The target is the bacterial ATP-dependent Clp protease adapter protein ClpS.

Target sequence: MSSTDLDRSPHFTPNTTLDESPESVSKKPSLYDVIMLNDDYTPMDFVTKILQTIFHLSEFDSQQLMMTIHTEGQGHCGTYSFDVANTKILEVKEAAQKEGHPLQCKLNPAESDDE

Starting nanobody, numbered sequentially along the chain: QVQLQESGGGLVQAGGSLRLSCAASGRTSGIIFMAWFRQTPGKEREFVAAILLSEGITLYADSVKGRLTISRGNAKNTVSLQMNVLKPDDTAVYYCAANVNTGDKSVRYWGQGTQVTVSS

Here is the predicted structure of the unmutated complex.
């Protein structure tokens, strides 16, 4: 399910040519997945707290994602613009460092057919 | 510091059912969730199902969704895996796991495993 709400901004539609050509194209993806990585040191309740407070997941979804991270090695926290995704990763890093935890996230380009 | 004992494995015909159980003992107060994994020879352990002990929230691998059910058992720190409509591809050693907070780190403990064999 797309996390972007393109119908909120009428000056860009993916399937409609704007009056001007977009050929000065950056190949940068417009959206990025934030992926939280498992480690053997960060407490599970801290992970759940981060998912709720930084990624705004419900308690239910945060608990399921925490278990996914531990059982599969990583989990998808959300999809955002580049600047927002980097802000989220920095917030996780700062919160984890304050508590002394090695918790990390990475960015992956979101390959959307909507491009 | 956590010991896990699986039971309930065995031989069953395709389409049949089995119920696996796992009991945790030792220093169990820090267990956050318990899980089942499975492994066939020559392959890595594959996640099957997990359950959060405090609230009963479950997680399943796509390959088993709708056929296998994890639940909390009657005894404290016990989980079971109800396995229905078994297929030959479900043949594996099934391992119980417990994910535990121990102070400022998390640790996973494993059971010894129980064999499930599904004949065609």
């Amino acid at each position: 399910m797309s996390s972007t709400d393109l119908d909120r901004s009428p000056h860009f539609t993916p399937n409609t040519t704007l009056d001007e050509s977009p050929e000065s194209v950056s190949k940068k993806p417009s959206l990025y997945d934030v992926i939280m990585l498992n480690d053997d040191y960060t407490p599970m309740d801290f992970v759940t707290k981060i998912l709720q407070t930084i990624f705004h997941l419900s308690e239910f979804d945060s608990q399921q994602l925490m278990m996914t991270i531990h059982t599969e090695g990583q989990g998808h926290c959300g999809t955002y613009s580049f600047d927002v995704a980097n802000t989220k990763i920095l917030e996780v890093k700062e919160a984890a460092q304050k508590e002394g935890h090695p918790l990390q996230c990475k960015l992956n380009p979101a390959e959307s057919d909507d491009e | 510091q956590v010991q896990l004992q699986e039971s309930g494995g065995g031989l069953v015909q395709a389409g049949g059912s089995l119920r696996l159980s796992c009991a945790a003992s030792g220093r169990t107060s820090g267990i956050i969730f318990m899980a089942w994994f499975r492994q066939t020879p020559g392959k890595e352990r594959e996640f099957v199902a997990a359950i959060l002990l405090s609230e009963g929230i479950t997680l399943y691998a796509d390959s088993v969704k709708g056929r296998l059910t994890i639940s909390r058992g009657n005894a404290k720190n016990t989980v079971s895996l109800q396995m229905n409509v078994l297929k030959p591809d479900d043949t594996a050693v099934y391992y119980c796991a417990a994910n535990v907070n121990t102070g400022d780190k998390s640790v996973r403990y494993w059971g010894q495993g129980t064999q499930v064999t599904v004949s065609s």

All structures and effects described here are computed, and none comes from a binding measurement.

The first step puts tyrosine in place of the nanobody's Ser106, a CDR3 residue that hydrogen-bonds to the backbone of target Asp40 and Thr42. With this mutation, contact with the target should weaken sharply. No reliable pose emerges, perhaps because the ring is too large to lie against this target loop.

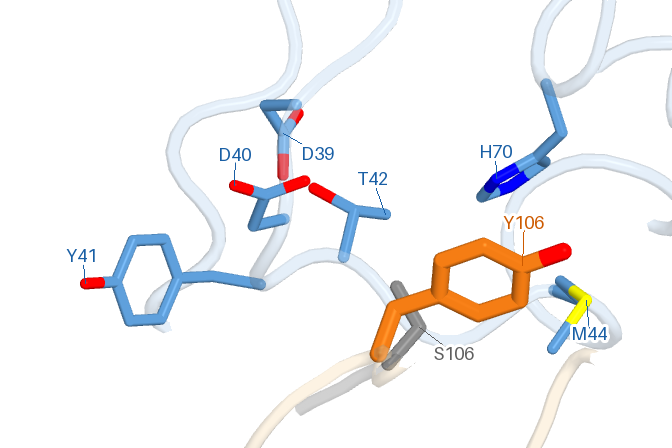
Tyrosine in place of Ser106, overlaid on the parent pose near target Asp40, Thr42 and Met44, with the old side chain gray, the new one orange and target residues blue. Throughout, dashed lines are the polar contacts of just the one model drawn; the text follows the consensus of the predictions, so the two can differ.

Next comes valine in place of CDR3 Asn101, which rests on target Pro43 and hydrogen-bonds to the backbone of Met44. The model indicates a much weaker interface. It cannot place the nanobody with confidence, possibly because valine's side chain cannot make that bond.

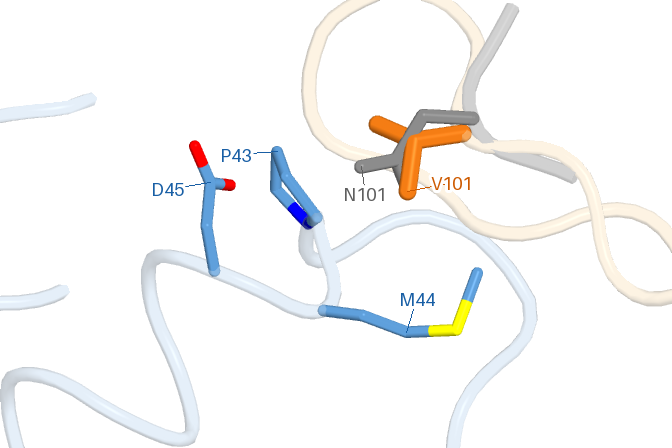
Valine in place of Asn101, overlaid on the parent pose beside target Pro43, Met44 and Asp45.

Two CDR2 mutations follow: serine in place of Glu55, which lies near target Glu59, and methionine in place of Ile57, which touches target Phe60, Gln63 and Gln64. In the modelled complex, this variant seems a stronger binder, and it becomes the parent sequence. Ser55 makes no lasting contact, while Met57 also reaches target Met67. Elsewhere, the nanobody's Asn99 gains target His70, its Ser106 pairs backbones with target Tyr41, and its Thr58 loses a bond to target Gln64. Relief of charge repulsion and added packing are both plausible, but their effects cannot be separated.

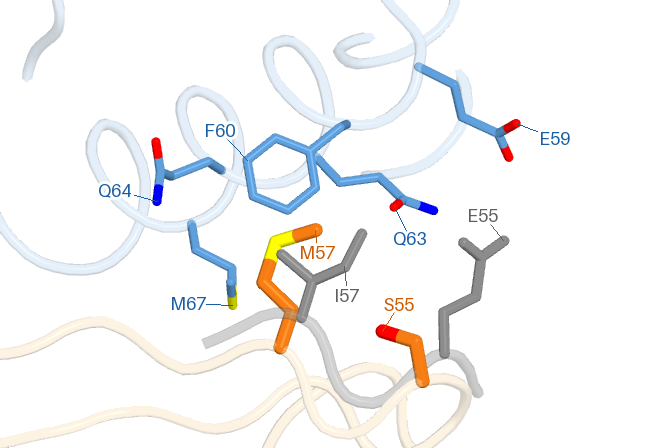
Serine in place of Glu55 and methionine in place of Ile57, with target Glu59, Phe60, Gln63, Gln64 and Met67.

Tryptophan goes in place of CDR3 Arg108, which lies against target His70 and hydrogen-bonds to it, backbone included. Modelling suggests much looser binding than with the parent sequence. The nanobody adopts a different pose, with Trp108 on target Met67, so arginine's bonds probably help set the orientation.

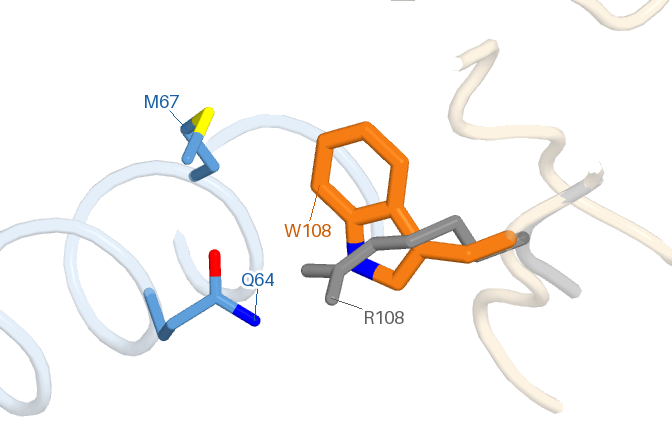
Tryptophan in place of Arg108 near target Gln64 and Met67, with the earlier binder overlaid on the new pose.

This step combines arginine in place of Asn101 with glutamine in place of Arg108, changing the residues that bond to the backbone of target Met44 and His70. The pair likely disfavors complex formation strongly. No dependable pose is found, and disturbing either polar anchor could be responsible.

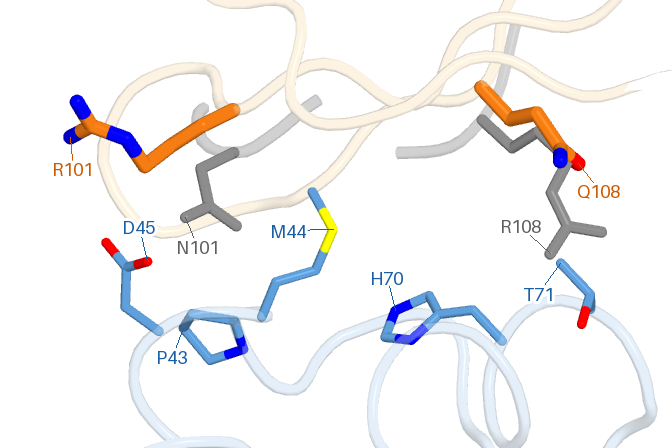
Arginine in place of Asn101 and glutamine in place of Arg108, with target Pro43, Met44, His70 and Thr71.

In CDR1, leucine goes in place of Phe33, whose ring packs against target Met44, Met66, Met67, His70 and Thr71. Much predicted affinity is lost as a result. The pose becomes uncertain, suggesting that greasiness alone is insufficient and this patch needs the phenyl ring's shape.

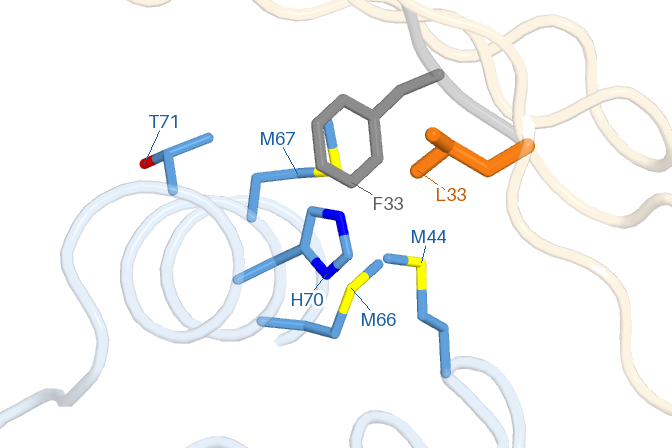
Leucine in place of Phe33, with target Met44, Met66, Met67, His70 and Thr71.

Glutamate is tried in place of Ser106, which now bonds to the backbone of target Tyr41 and Thr42 and touches Met44. Contact with the target should weaken greatly. Glu106 touches target Asp40, Met44 and His70 and hydrogen-bonds to His70, but both backbone links disappear, as does the nanobody's Asn99 contact with that histidine. A longer side chain may disrupt the loop pairing, and its charge suits Asp40 poorly.

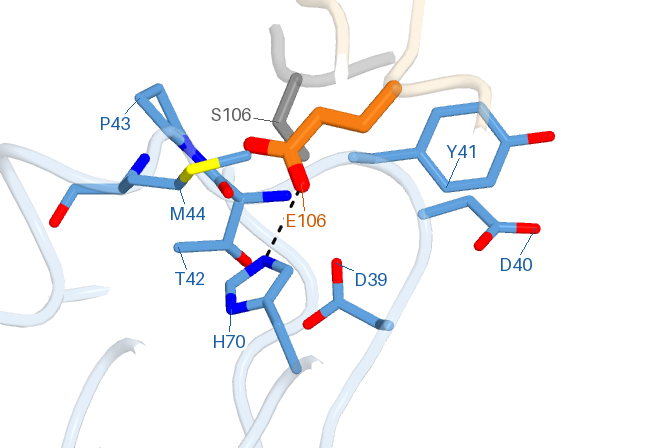
Glutamate in place of Ser106, with target Asp40, Tyr41, Thr42, Met44 and His70.

The next mutation is glutamine in place of CDR2 Leu52, which sits on target Gln63 and Met67. The model reports a far weaker interface. Gln52 hydrogen-bonds to target Gln63 and still touches Met67, but the nanobody's Met57 and Asn99 lose target Met67 and His70, respectively. The new bond apparently cannot repay the loss of nonpolar packing.

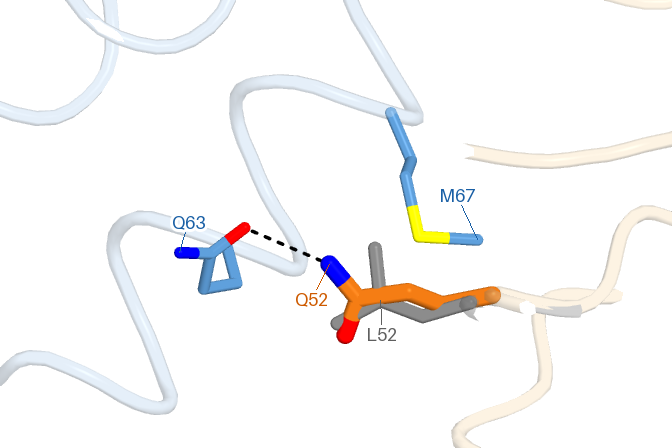
Glutamine in place of Leu52, with target Gln63 and Met67.

Serine in place of CDR3 Asp104, which only grazes target Tyr41, Pro43 and His101, accompanies arginine in place of Ser106, the partner of the target's Tyr41 and Thr42 backbone. As modelled, the variant seems a weaker binder. Ser104 stays peripheral. Arg106 keeps the Tyr41 pairing, forms a salt bridge with target Asp40 and hydrogen-bonds to target Asn38, Asp39 and His70. Yet the Thr42 bond goes, along with the nanobody's Asn99 contact with His70. These losses may outweigh the gains, though neither mutation is isolated.

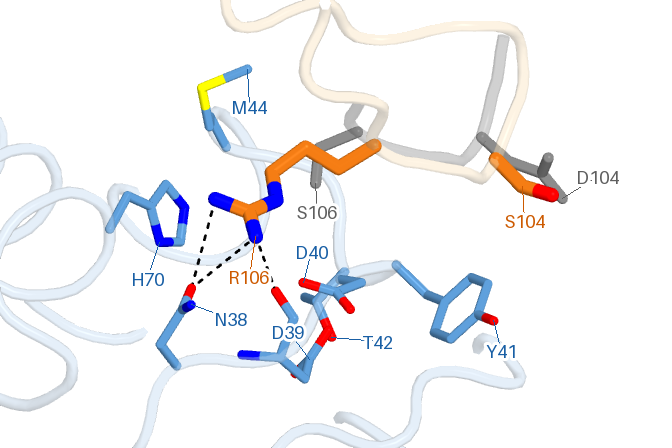
Serine in place of Asp104 and arginine in place of Ser106, with target Asn38, Asp39, Asp40, Tyr41, Thr42 and His70.

Tryptophan in place of Asn101 and leucine in place of Ser106 together alter the residues bonded to the backbone of target Tyr41, Thr42 and Met44. The modelled complex points to much looser binding. Trp101 lies on target Tyr41 and Pro43, while Leu106 pairs backbones with target Asp40 and touches Met44 and His70. The pose shifts, pulling the nanobody's Phe33 off target Met66 and Met67, and its Phe37 off target Thr71. Added bulk in CDR3 probably displaces the hydrophobic core.

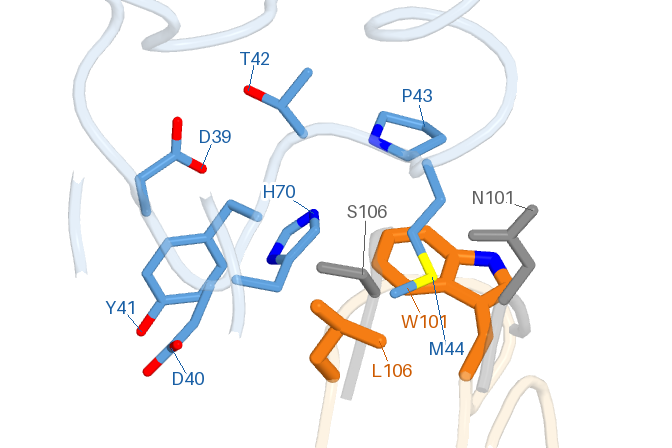
Tryptophan in place of Asn101 and leucine in place of Ser106, with target Asp40, Tyr41, Pro43, Met44 and His70.

Arginine in place of CDR1 Ile32, which touches target Met44, comes with valine in place of CDR2 Leu59, which covers target Met67 and Thr68. Complex formation is likely to suffer heavily. Arg32 keeps Met44 and forms a salt bridge with target Asp45, Val59 trades Thr68 for target Gln64, and the nanobody's Ser106 loses its bond to target Thr42. The salt bridge seems not to compensate, but either mutation could be at fault.

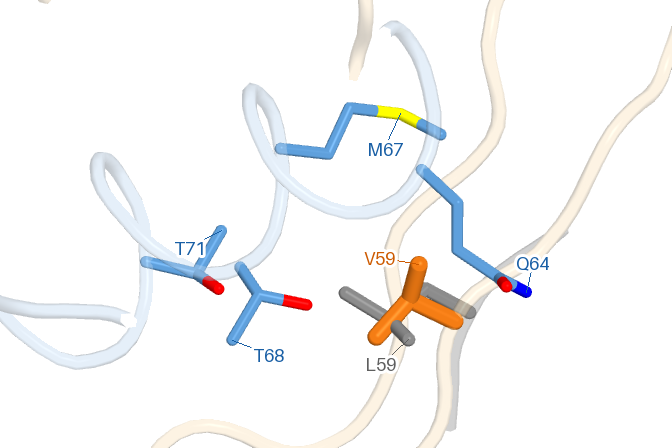
Valine in place of Leu59, with target Gln64, Met67, Thr68 and Thr71.

Another step pairs histidine in place of Leu52, on target Gln63 and Met67, with leucine in place of Asp104, at the interface's edge. Predicted affinity falls steeply. No trustworthy pose remains. Histidine is the likelier cause, since polar glutamine also fares poorly there, but it is not tested alone.

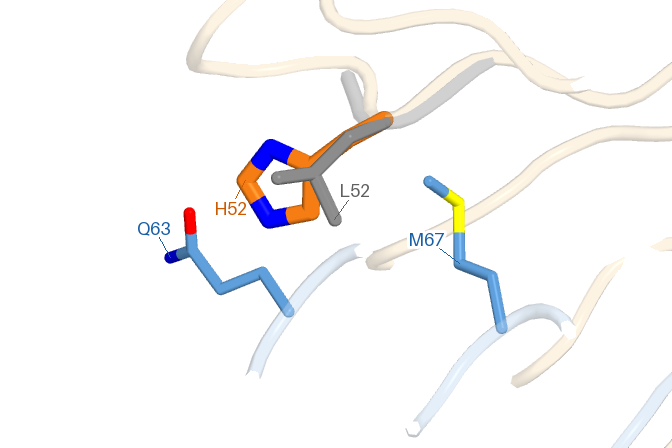
Histidine in place of Leu52, overlaid on the parent pose by target Gln63 and Met67.

Tryptophan in place of Phe33, on the patch around target Met44 and Met67, joins isoleucine in place of CDR3 Lys105, which brushes target Tyr41 and Pro43. Contact with the target should be much weaker. The model settles on no convincing pose. The larger ring may overfill the patch, although the Lys105 mutation could contribute.

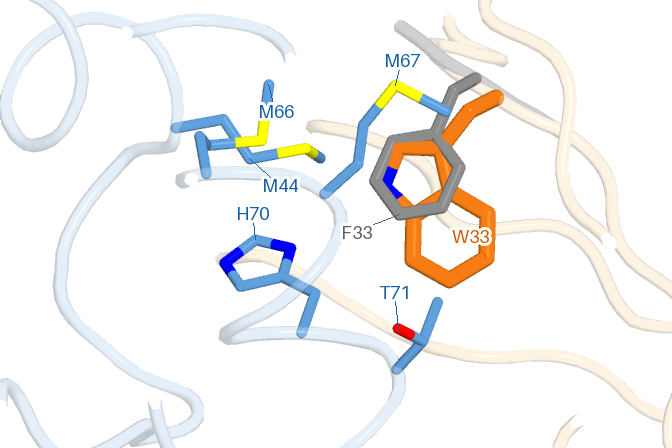
Tryptophan in place of Phe33, with target Met44, Met66, Met67, His70 and Thr71.

Serine goes in place of Asn101, which touches target Met44 and bonds to its backbone. According to the model, the interface weakens. Ser101 only skims target Pro43, Met44 and Asp45; although polar, it is probably too short to make asparagine's bond.

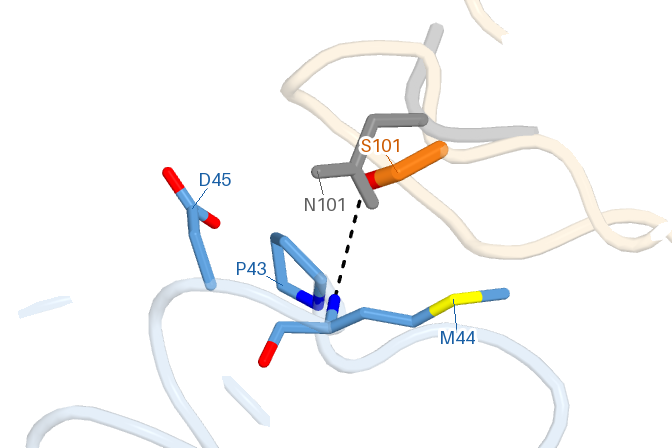
Serine in place of Asn101, with target Pro43, Met44 and Asp45.

Phenylalanine is tried in place of CDR3 Asn99, which contacts target Met44 and His70 and hydrogen-bonds to the latter. This variant looks a stronger binder in the model and becomes the parent sequence. Phe99 gives up the bond, keeps both contacts and adds target Thr71. Its ring probably extends the hydrophobic packing around the nanobody's Phe33, which touches those same residues.

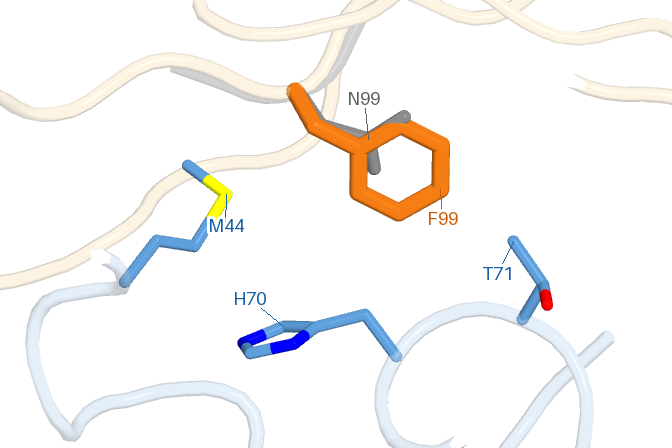
Phenylalanine in place of Asn99, with target Met44, His70 and Thr71.

Arginine in place of Gly103 and glutamate in place of Asp104 change CDR3 residues that lightly brush target Pro43 and, for Asp104, also Tyr41 and His101. Modelling suggests looser binding. Arg103 finds no steady partner, Glu104 just grazes target Tyr41, and the nanobody's Asn101 gains target Pro43. These contacts do not explain the decline, though the loop may need glycine's flexibility.

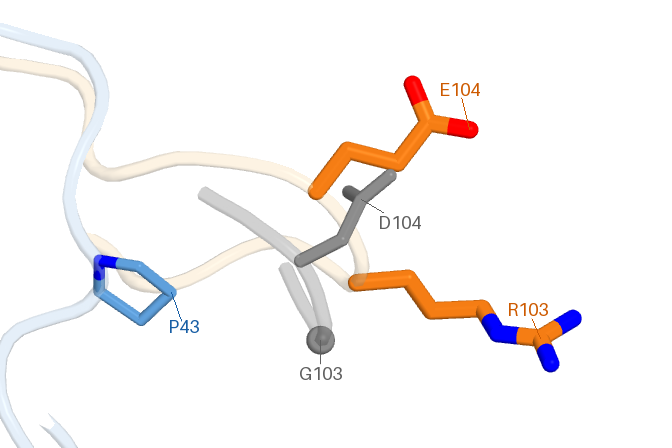
Arginine in place of Gly103 and glutamate in place of Asp104, with target Pro43.

Glutamate then goes in place of Phe99, which rests on target Met44, His70 and Thr71. The mutation likely works strongly against complex formation. Glu99 loses Thr71, the nanobody's Met57 leaves target Met67, and its Ser106 stops pairing with target Tyr41. A charge is probably costly on this largely nonpolar patch.

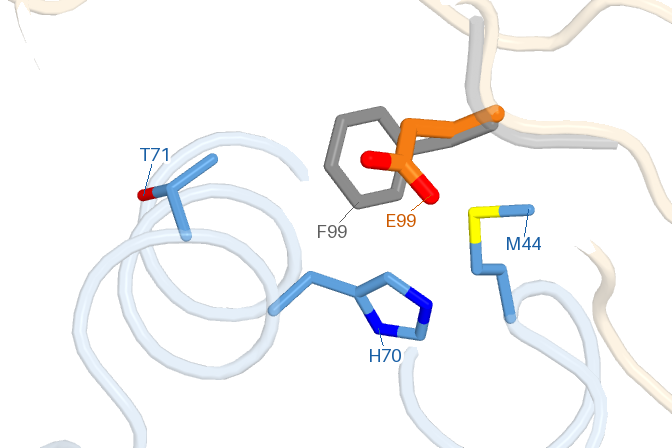
Glutamate in place of Phe99, with target Met44, His70 and Thr71.

Isoleucine goes in place of Asp104, on the fringe of target Tyr41, Pro43 and His101. Predicted affinity is essentially neither gained nor lost, and the parent sequence stays. Ile104 is equally peripheral, though the nanobody's Asn101 picks up target Pro43. This position appears to contribute little.

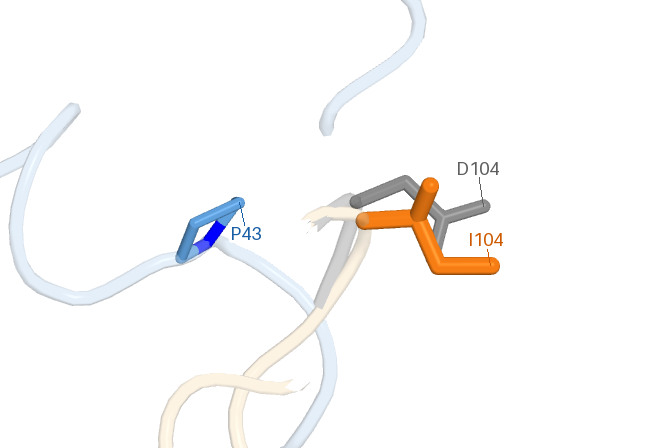
Isoleucine in place of Asp104, with target Pro43.

The best design overall carries serine in place of Glu55, methionine in place of Ile57 and phenylalanine in place of Asn99. It is predicted to bind far better than the starting nanobody, with a confidently modelled interface.

Final sequence: QVQLQESGGGLVQAGGSLRLSCAASGRTSGIIFMAWFRQTPGKEREFVAAILLSSGMTLYADSVKGRLTISRGNAKNTVSLQMNVLKPDDTAVYYCAAFVNTGDKSVRYWGQGTQVTVSS

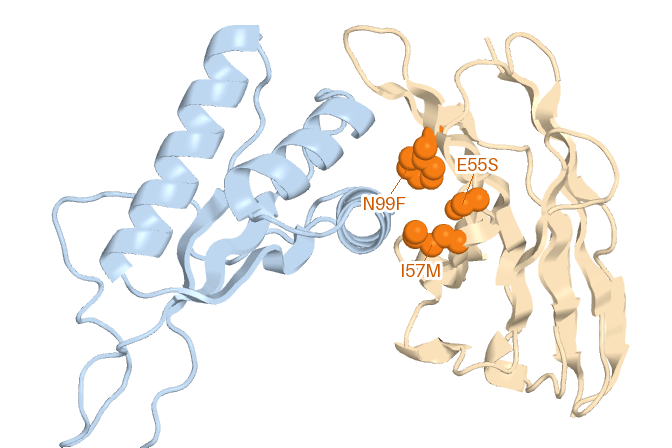
The whole final complex, with ClpS pale blue, the nanobody pale orange and the mutated side chains as orange spheres.

Against ClpS, the predictions favor well-fitted nonpolar side chains over target Met44 and the helical face from Phe60 to Thr71. On the nanobody, that means phenylalanine at 33 and 99 and leucine at 52, supported by Ile32, Leu59 and framework Phe37 and Phe47. Methionine at 57 is favored together with uncharged serine at 55, near target Glu59.

Around this core, they favor hydrogen bonds to the target's backbone: the nanobody's Asn101 to Met44, its small Ser106 to Tyr41 and Thr42, and its Arg108 to His70. Position 104 appears more tolerant. They disfavor a polar residue at 52, a negative charge at 99, resizing Phe33, enlarging Ser106 and replacing Asn101 or Arg108. New salt bridges bring no predicted benefit in the variants where existing bonds and packing are lost.